Mutating a helical minibinder against the flagellar secretion chaperone FliS

The surface of Paenibacillus FliS that this binder covers is mostly helical, with nonpolar side chains and exposed glycines set among polar and charged residues. The binder, 80 residues long, lays three helices across it. All structures and binding effects described here come from computation rather than measurement.

Target sequence: MEQRAQNHYMTTQVQTASPGELTLMLYNGCIKFVKLAKSSIEQAKPDDKHQHIVRAQNIIEELQVTLNMEYDISKNLFSLYDYMLHLLNQSDMRKDVEPLIECLGLLTGLRDTWGEAVKEVKLNNKVSI

Starting binder sequence: MSESENRKELEAKLDELREKLRSGDASEELIEIAKSQAKAALKLLKDEVLDAFSGDDESDEEDEEMKEMILKLIEEEEEQ

Modelled complex:
């Protein structure tokens, strides 16, 4: 009851390692758009589905084109983003939720992996080794 | 290649990413990638993502919490 807003403020006041968290929020946004696209297919609303898929694709495309390909992890990210874009395209063309379900699995895994890495970097900076 | 093999290869790429990020060097690579993406990410959060969490009538509590978190991050980044 008293609770959620205060807990949020306490937690967010501690963190400021913003670039990794901005990307994390993009993954969360993309996941939401894919879920909305899935719901739009289930409700037979193809204009809404297309809009949500395009918005998800815009996020992934921006993450992909801003990669610095000198890093090995960028090669993994690039391949994952390529496949996610393929799945979104297939869902949009076929009005089919199955590619969205697969995309959600990959996106959620990536979001969780990214979030763990961001947290580890913050802990390392505080301990300062 | 078959869909099953493609799926296995992509899951392996995600697992490989996890392993790389457990090393300190790859975690710094992640942060540098995030820095290079920060400006574009901020713009997308403002222009696209906030709308995703602007809920309907019975609004999802998780959506409202996410929206507040995103707004706070935007404010913090714009104060620099």
């Amino acid at each position: 009851m008293e609770q959620r807003a205060q807990n949020h403020y306490m937690t967010t006041q501690v963190q400021t390692a913003s670039p990794g968290e901005l990307t994390l929020m993009l993954y969360n946004g993309c996941i939401k758009f894919v879920k909305l696209a899935k719901s739009s297919i289930e409700q037979a609303k193809p204009d809404d589905k297309h809009q949500h898929i395009v918005r998800a694709q815009n996020i992934i495309e921006e993450l992909q084109v801003t990669l610095n390909m000198e890093y090995d992890i960028s090669k993994n990210l690039f391949s994952l983003y390529d496949y996610m874009l393929h799945l979104l395209n297939q869902s949009d063309m076929r009005k089919d939720v199955e590619p969205l379900i697969e995309c959600l699995g990959l996106l959620t895994g990536l979001r969780d992996t990214w979030g763990e890495a961001v947290k580890e970097v913050k802990l390392n900076n505080k301990v300062s080794i | 290649m078959s869909e099953s093999e493609n799926r296995k290869e992509l899951e392996a790429k995600l697992d490989e990413l996890r392993e790389k990020l457990r090393s300190g060097d790859a975690s710094e690579e992640l942060i540098e990638i995030a820095k290079s993406q920060a400006k574009a990410a901020l713009k997308l959060l403002k222009d696209e993502v906030l709308d995703a969490f602007s809920g309907d009538d019975e609004s999802d509590e998780e959506d409202e919490e996410m929206k507040e978190m995103i707004l706070k991050l935007i404010e913090e980044e714009e104060e620099q």

Each step mutates the template, meaning the best binder so far, and is compared with it. Mutations are always in the binder.

The first step changes serine 59 to glutamate, and predicted binding is about the same. This loop position has no lasting contact with FliS as either residue, so the added charge has no obvious partner. The starting binder remains the template.

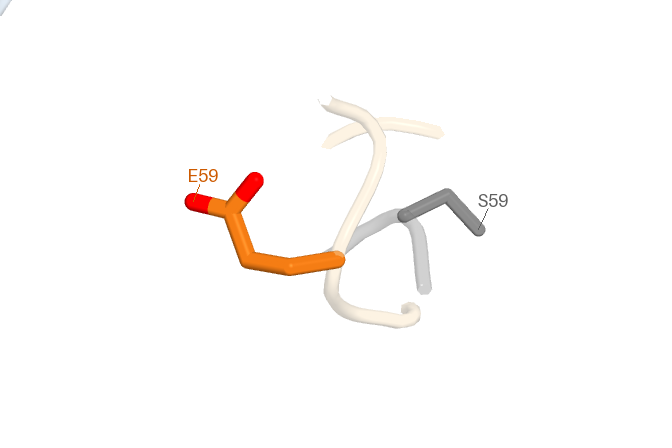
Serine 59 to glutamate, with the old side chain in gray and the new in orange; target residues, blue in these close-ups, are too distant to appear. Dashes in these pictures mark polar contacts in a single prediction; some don't hold up in repeat predictions, and the text doesn't count them.

Next, leucine 17 to lysine and leucine 21 to valine, both in the first helix, are together predicted to be harmful. Leu17 rests against the target's Ile73, Asn76 and Leu77, whereas lysine keeps only Ile73. Val21 gives up that isoleucine and lies against the target's Glu116 and Ala117. A charged side chain and a shorter one probably cover this nonpolar patch less well, and neither is kept.

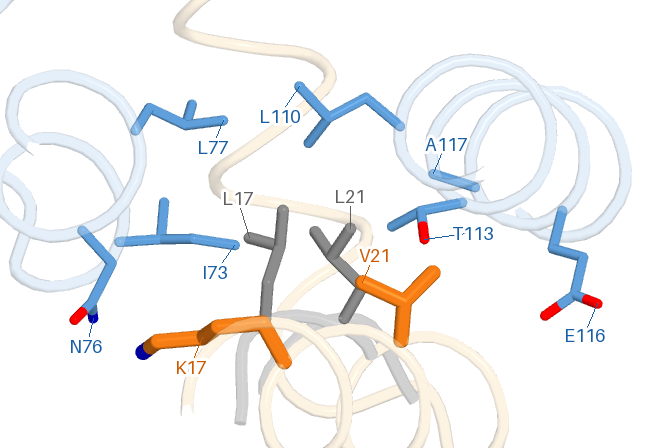
Leucine 17 to lysine and leucine 21 to valine, near target Ile73, Asn76, Leu77, Glu116 and Ala117.

Changing asparagine 6 to glutamate is predicted to be harmless. Near the start of the first helix, asparagine only grazes the target's Tyr83, and the longer glutamate settles against it. The closer contact brings no clear benefit, so the template stands.

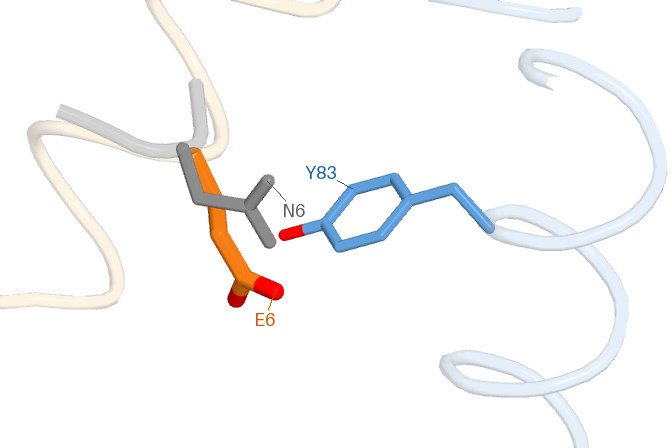
Asparagine 6 to glutamate, beside target Tyr83.

With glutamate 65 to leucine, in the third helix, predicted binding is weaker. Neither side chain holds a contact with FliS, although the binder's Leu45 loses touch with the target's Leu22. The local contacts do not explain the result, and Glu65 stays.

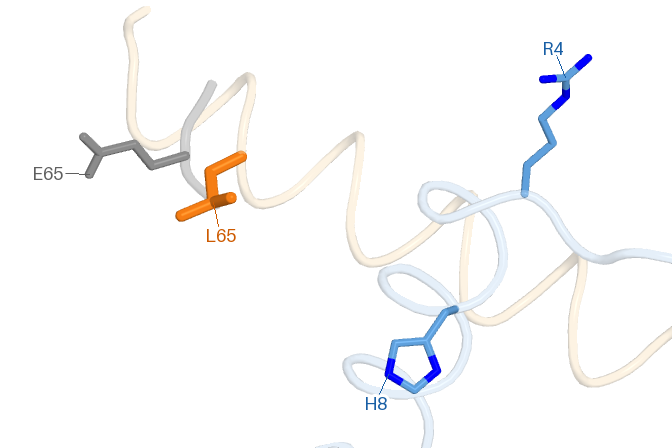
Glutamate 65 to leucine, with target Arg4 and His8.

Leucine 10 to methionine leaves the modelled interface about as good as before. The flexible methionine retains this first-helix position's contacts with the target's Leu80 and Tyr83 and adds Ser79. Elsewhere, hydrogen bonds to the target's Thr113 and Thr23 disappear, perhaps offsetting the gain. The template is unchanged.

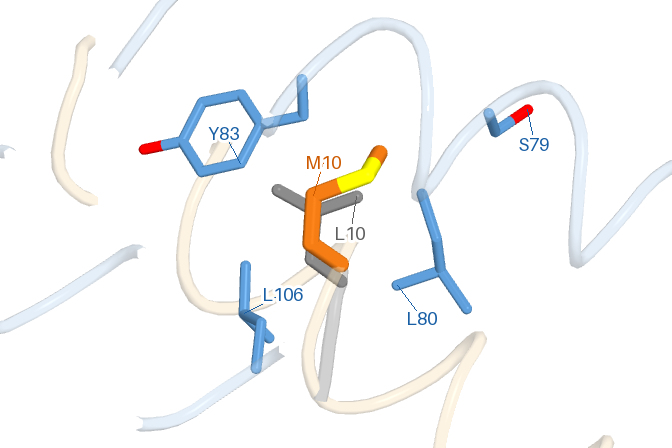
Leucine 10 to methionine, among target Ser79, Leu80, Tyr83 and Leu106.

In the second helix, alanine 41 to valine is computed to be neutral. Both residues sit against the target's Leu22 and Leu26, so there seems to be room for a small branched side chain but little to gain. Valine is not adopted.

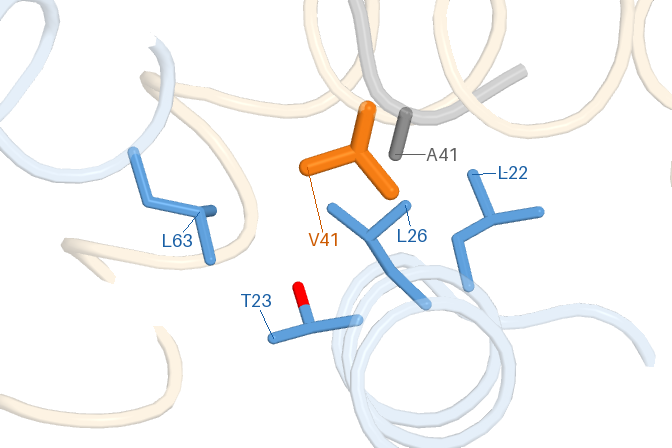
Alanine 41 to valine, facing target Leu22, Thr23, Leu26 and Leu63.

At the same position, alanine 41 to histidine is computed to be unfavorable. Histidine leaves the target's Leu22 and hydrogen bonds to its Thr23, while the binder's Gln37 loses its own bond to that threonine. A site that accepts alanine or valine may be too tight and nonpolar for this ring, and alanine remains.

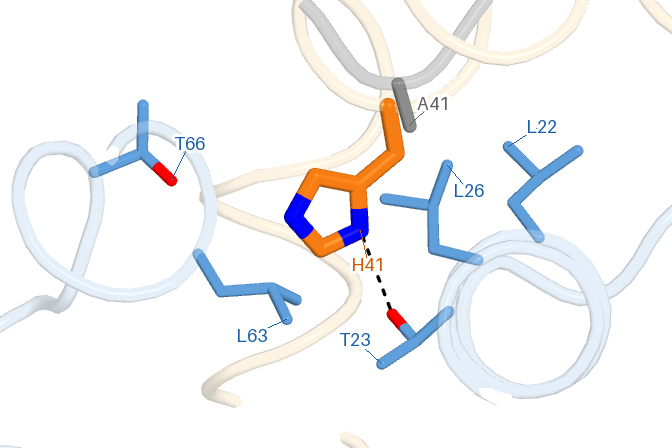
Alanine 41 to histidine, near target Leu22, Thr23, Leu26 and Thr66.

When lysine 13 to arginine is paired with glutamate 65 to arginine, the modelled interface deteriorates. Arg13, in the first helix, preserves the backbone hydrogen bond with the target's Asn76 and the contact with its Ser79. Arg65 finds no partner, and the binder's Leu45 again separates from the target's Leu22. The echo of the leucine substitution hints at an indirect role for Glu65, without proving it. Both mutations are dropped.

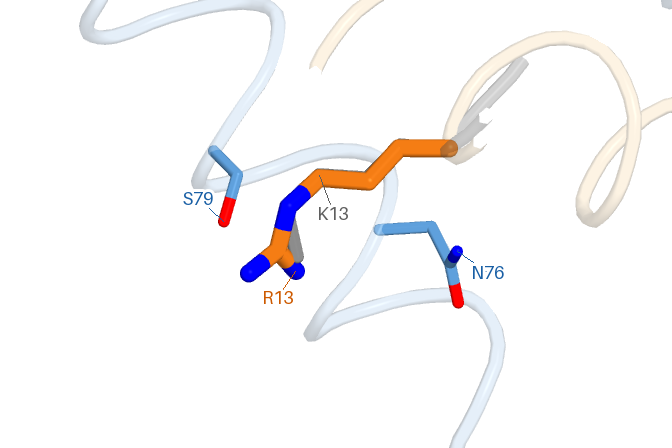
Lysine 13 to arginine, beside target Asn76 and Ser79.

Valine 49 to leucine and phenylalanine 53 to tryptophan enlarge the end of the second helix, and predicted binding is much weaker. Both positions still lie over the target's Gly29, but Trp53 loses the contact with target Asn28. Farther away, the first helix loses its hydrogen bonds to target Asn76. Glycine lets a partner helix approach closely, so extra bulk here may displace the binder. The pair is discarded.

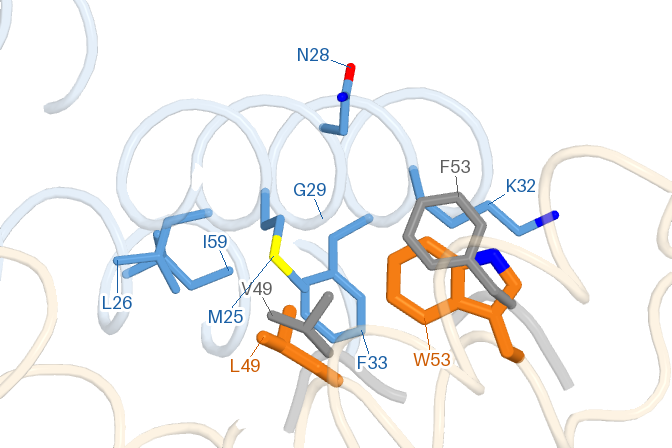
Valine 49 to leucine and phenylalanine 53 to tryptophan, around target Asn28, Gly29, Lys32 and Phe33.

The combination of alanine 34 to tyrosine and leucine 73 to asparagine is predicted to be very harmful. Ala34, in the second helix, touches only the target's Pro19. Tyrosine also reaches Gly20, Trp114 and Val118, hydrogen bonding to the backbone of the last. In the third helix, Asn73 bonds to the backbone of target Ala17 but puts a polar amide against target Leu22 and Met25. Crowding by the ring or loss of the leucine could outweigh the new bonds, and neither mutation is retained.

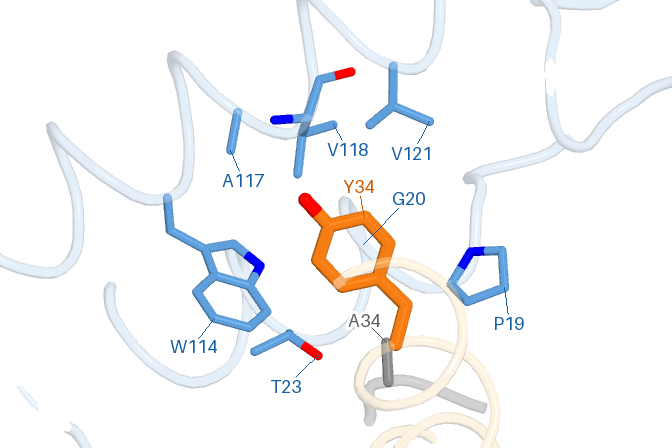
Alanine 34 to tyrosine, among target Pro19, Gly20, Trp114 and Val118.

Two charge reversals, glutamate 3 to lysine and lysine 35 to glutamate, prove unfavorable in the computation. Position 3, early in the first helix, loses a faint contact with the target's Tyr83, while position 35, in the second, stays against its Pro19. Hydrogen bonds to target Thr113 and Asn76 vanish elsewhere, but no clear cause emerges. The template stays as it is.

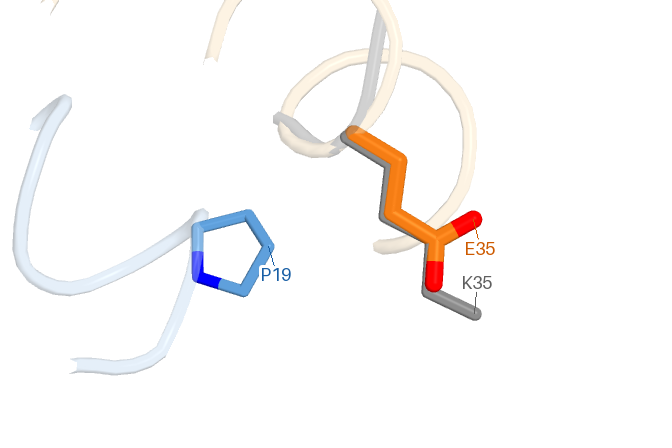
Lysine 35 to glutamate, beside target Pro19.

Predicted binding is weaker with glutamate 29 to proline and phenylalanine 53 to leucine, at opposite ends of the second helix. Pro29 keeps the target's Tyr71 but loses its Ile73. Leu53 holds only target Lys32, leaving the Asn28 and Gly29 surface that the aromatic ring covers. Either loss of coverage could be responsible, and both original residues stay.

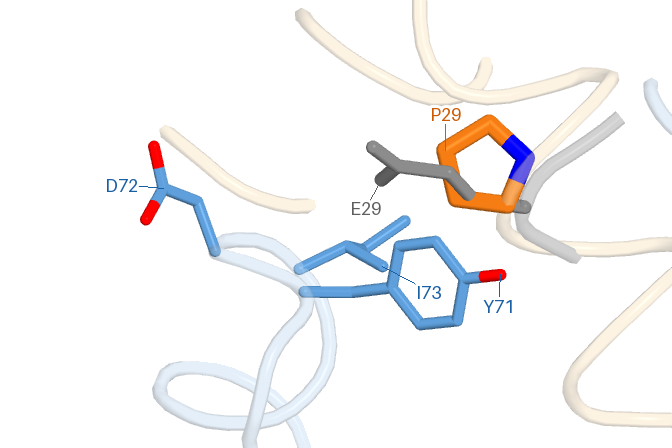
Glutamate 29 to proline, near target Tyr71, Asp72 and Ile73.

Glutamate 77 to tyrosine, late in the third helix, is predicted to be helpful. Glutamate touches only the target's Leu22, whereas tyrosine spreads over Ala17, Ser18 and Pro19 as well. The binder's Gln80 also gains a hydrogen bond to the backbone of target Ala17. An aromatic face probably suits this largely nonpolar patch better than a carboxylate does. The Tyr77 variant becomes the template.

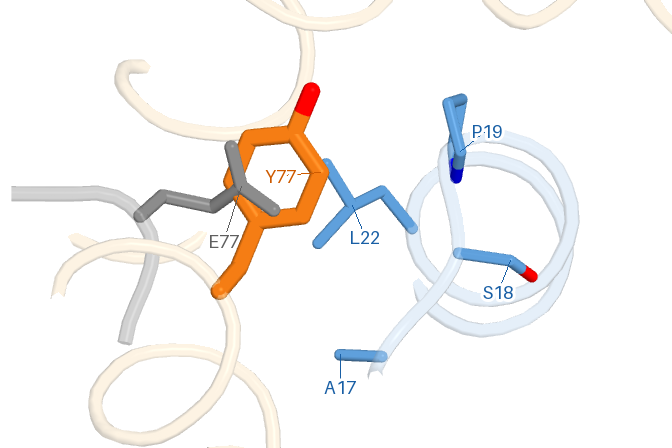
Glutamate 77 to tyrosine, with target Ala17, Ser18, Pro19 and Leu22.

On this template, serine 59 to glutamate is again computed to be neutral. The loop residue still has no persistent contact with FliS, and serine is kept.

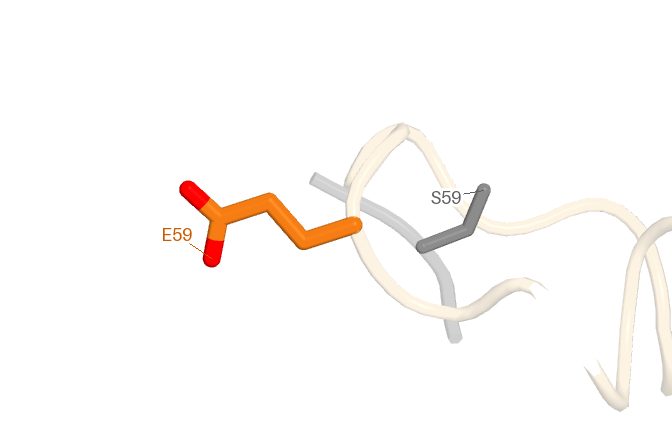
Serine 59 to glutamate, with the old binder laid onto the new pose and no target residue close enough to draw.

Lysine 35 to arginine, together with glutamate 76 to aspartate, is predicted to be harmless. Both preserve charge but loosen contacts. Arg35 only brushes the target's Pro19, and Asp76, in the third helix, withdraws from target Val14 and Gln15 to graze Ala17. The binder's Leu30 and Ala38 gain contacts that may compensate. Neither mutation is carried forward.

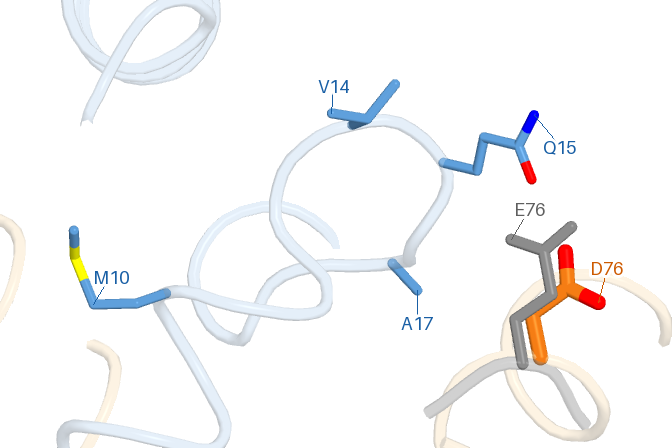
Glutamate 76 to aspartate, near target Met10, Val14, Gln15 and Ala17.

With leucine 10 to methionine and lysine 35 to isoleucine, the modelled interface improves. Met10 keeps the target's Ser79, Leu80 and Tyr83 and extends to its Leu106. Ile35 meets target Pro19 with a wholly nonpolar side chain, plausibly a better match than lysine. Methionine alone is neutral on the earlier template, but isoleucine is never tested alone, so the gain belongs to the pair. Both join Tyr77 in the template.

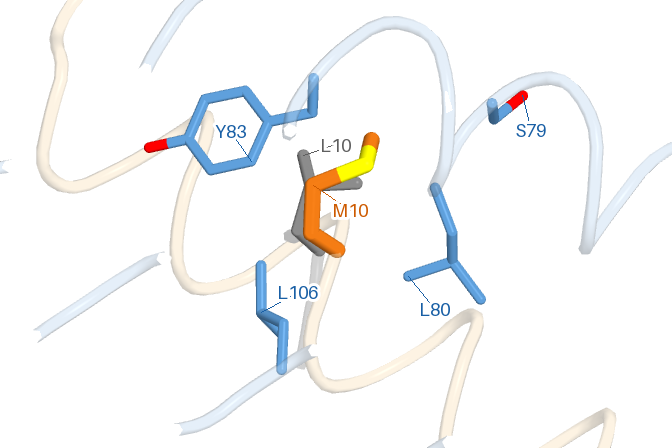
Leucine 10 to methionine, among target Ser79, Leu80, Tyr83 and Leu106.

Leucine 14 to tyrosine, combined with glutamate 29 to leucine, is computed to be strongly unfavorable. In the first helix, Tyr14 retains the target's Leu80, Gly109 and Leu110 and adds a hydrogen bond to the glycine backbone. However, the binder's Asn6, Met10 and Lys13 each lose a contact, suggesting that the ring nudges the helix aside. Leu29, like proline there, loses target Ile73 and may share the blame. The pair is set aside.

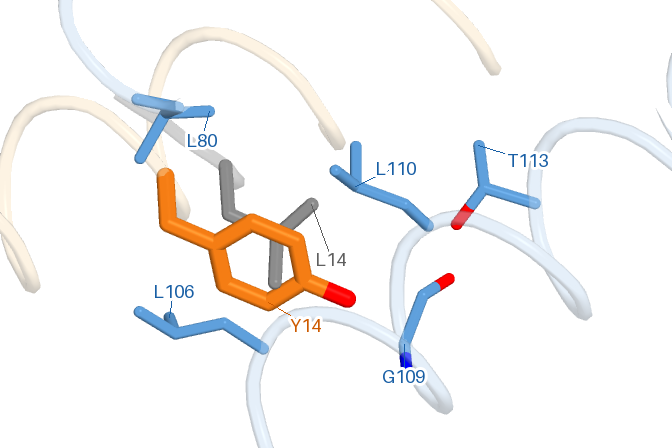
Leucine 14 to tyrosine, near target Leu80, Leu106, Gly109 and Leu110.

Predicted binding hardly changes with arginine 7 to glutamate and leucine 30 to methionine. In the first helix, Glu7 replaces a salt bridge to the target's Glu102 with a close approach of like charges. In the second, Met30 extends beyond target Trp114 to Ala117 and Val118. These effects might cancel, or both might be small. The template is retained.

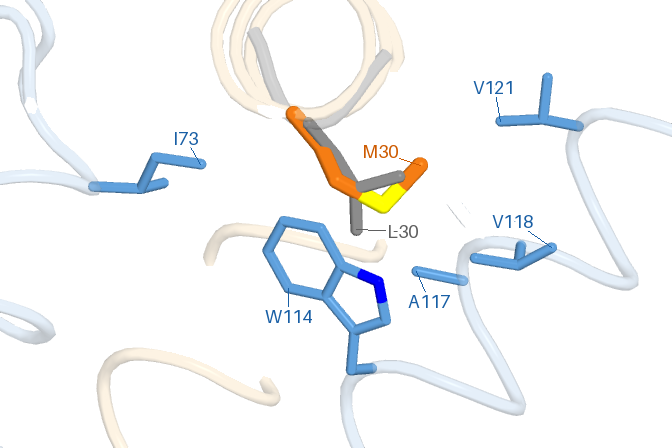
Leucine 30 to methionine, among target Trp114, Ala117, Val118 and Val121.

On its own, arginine 7 to glutamate is also predicted to be harmless, so it needs no rescue from Met30. The salt bridge to target Glu102 is again lost, while new ones join binder Glu3 to target Arg94 and binder Lys20 to target Asp72. The original bridge appears replaceable, but with no gain, Arg7 stays.

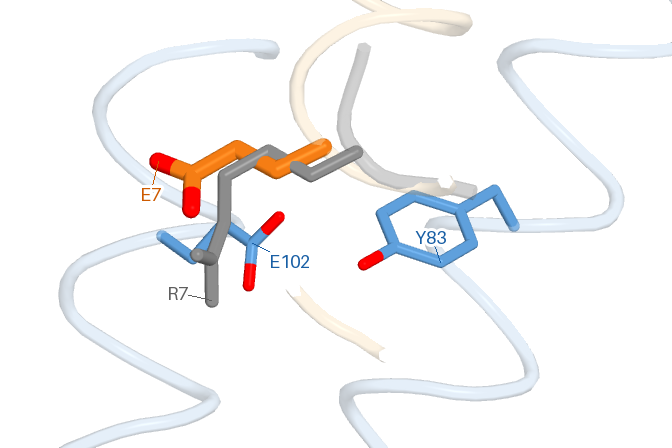
Arginine 7 to glutamate, beside target Tyr83 and Glu102.

The best design therefore carries leucine 10 to methionine, lysine 35 to isoleucine and glutamate 77 to tyrosine. Its predicted binding is much stronger than that of the starting binder, and its interface is modelled with confidence.

Final binder sequence: MSESENRKEMEAKLDELREKLRSGDASEELIEIAISQAKAALKLLKDEVLDAFSGDDESDEEDEEMKEMILKLIEEYEEQ

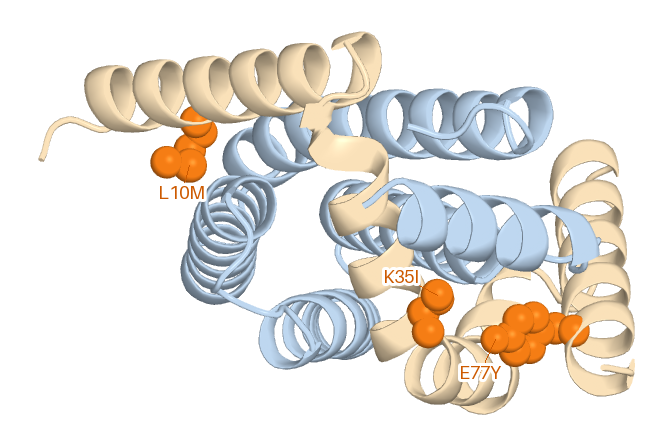
The final complex, with the target in pale blue, the binder in pale orange and the side chains that differ from the start as orange spheres.

The predictions favor nonpolar coverage of FliS with side chains sized to each site. The clearest preference is for tyrosine at binder position 77, over the target's Ala17, Pro19 and Leu22, with support also for Ile35 and Met10 as a pair. In the first helix, Leu14, Leu17 and Leu21 cover the target surface around Ile73, Leu77, Leu80, Leu110 and Ala117. In the second, position 41 suits alanine or valine, and Val49 and Phe53 fit over target Gly29. The binder's Leu45 and Leu73 cover target Leu22 and Met25, while its Gln37 hydrogen bonds to target Thr23 and Thr66, although neither Leu45 nor Gln37 is tested by mutation.

The predictions argue against histidine at binder position 41 and against replacing Glu65, despite its lack of contacts. With less certainty, because the mutations come in pairs, they discourage extra bulk at binder positions 14, 34, 49 and 53, charged or polar residues at 17 and 73, and replacements of Glu29 or Phe53 that cover less of the target. Added negative charge at positions 6, 7 and 59 is computed to matter little, and a new hydrogen bond is no guarantee of stronger predicted binding.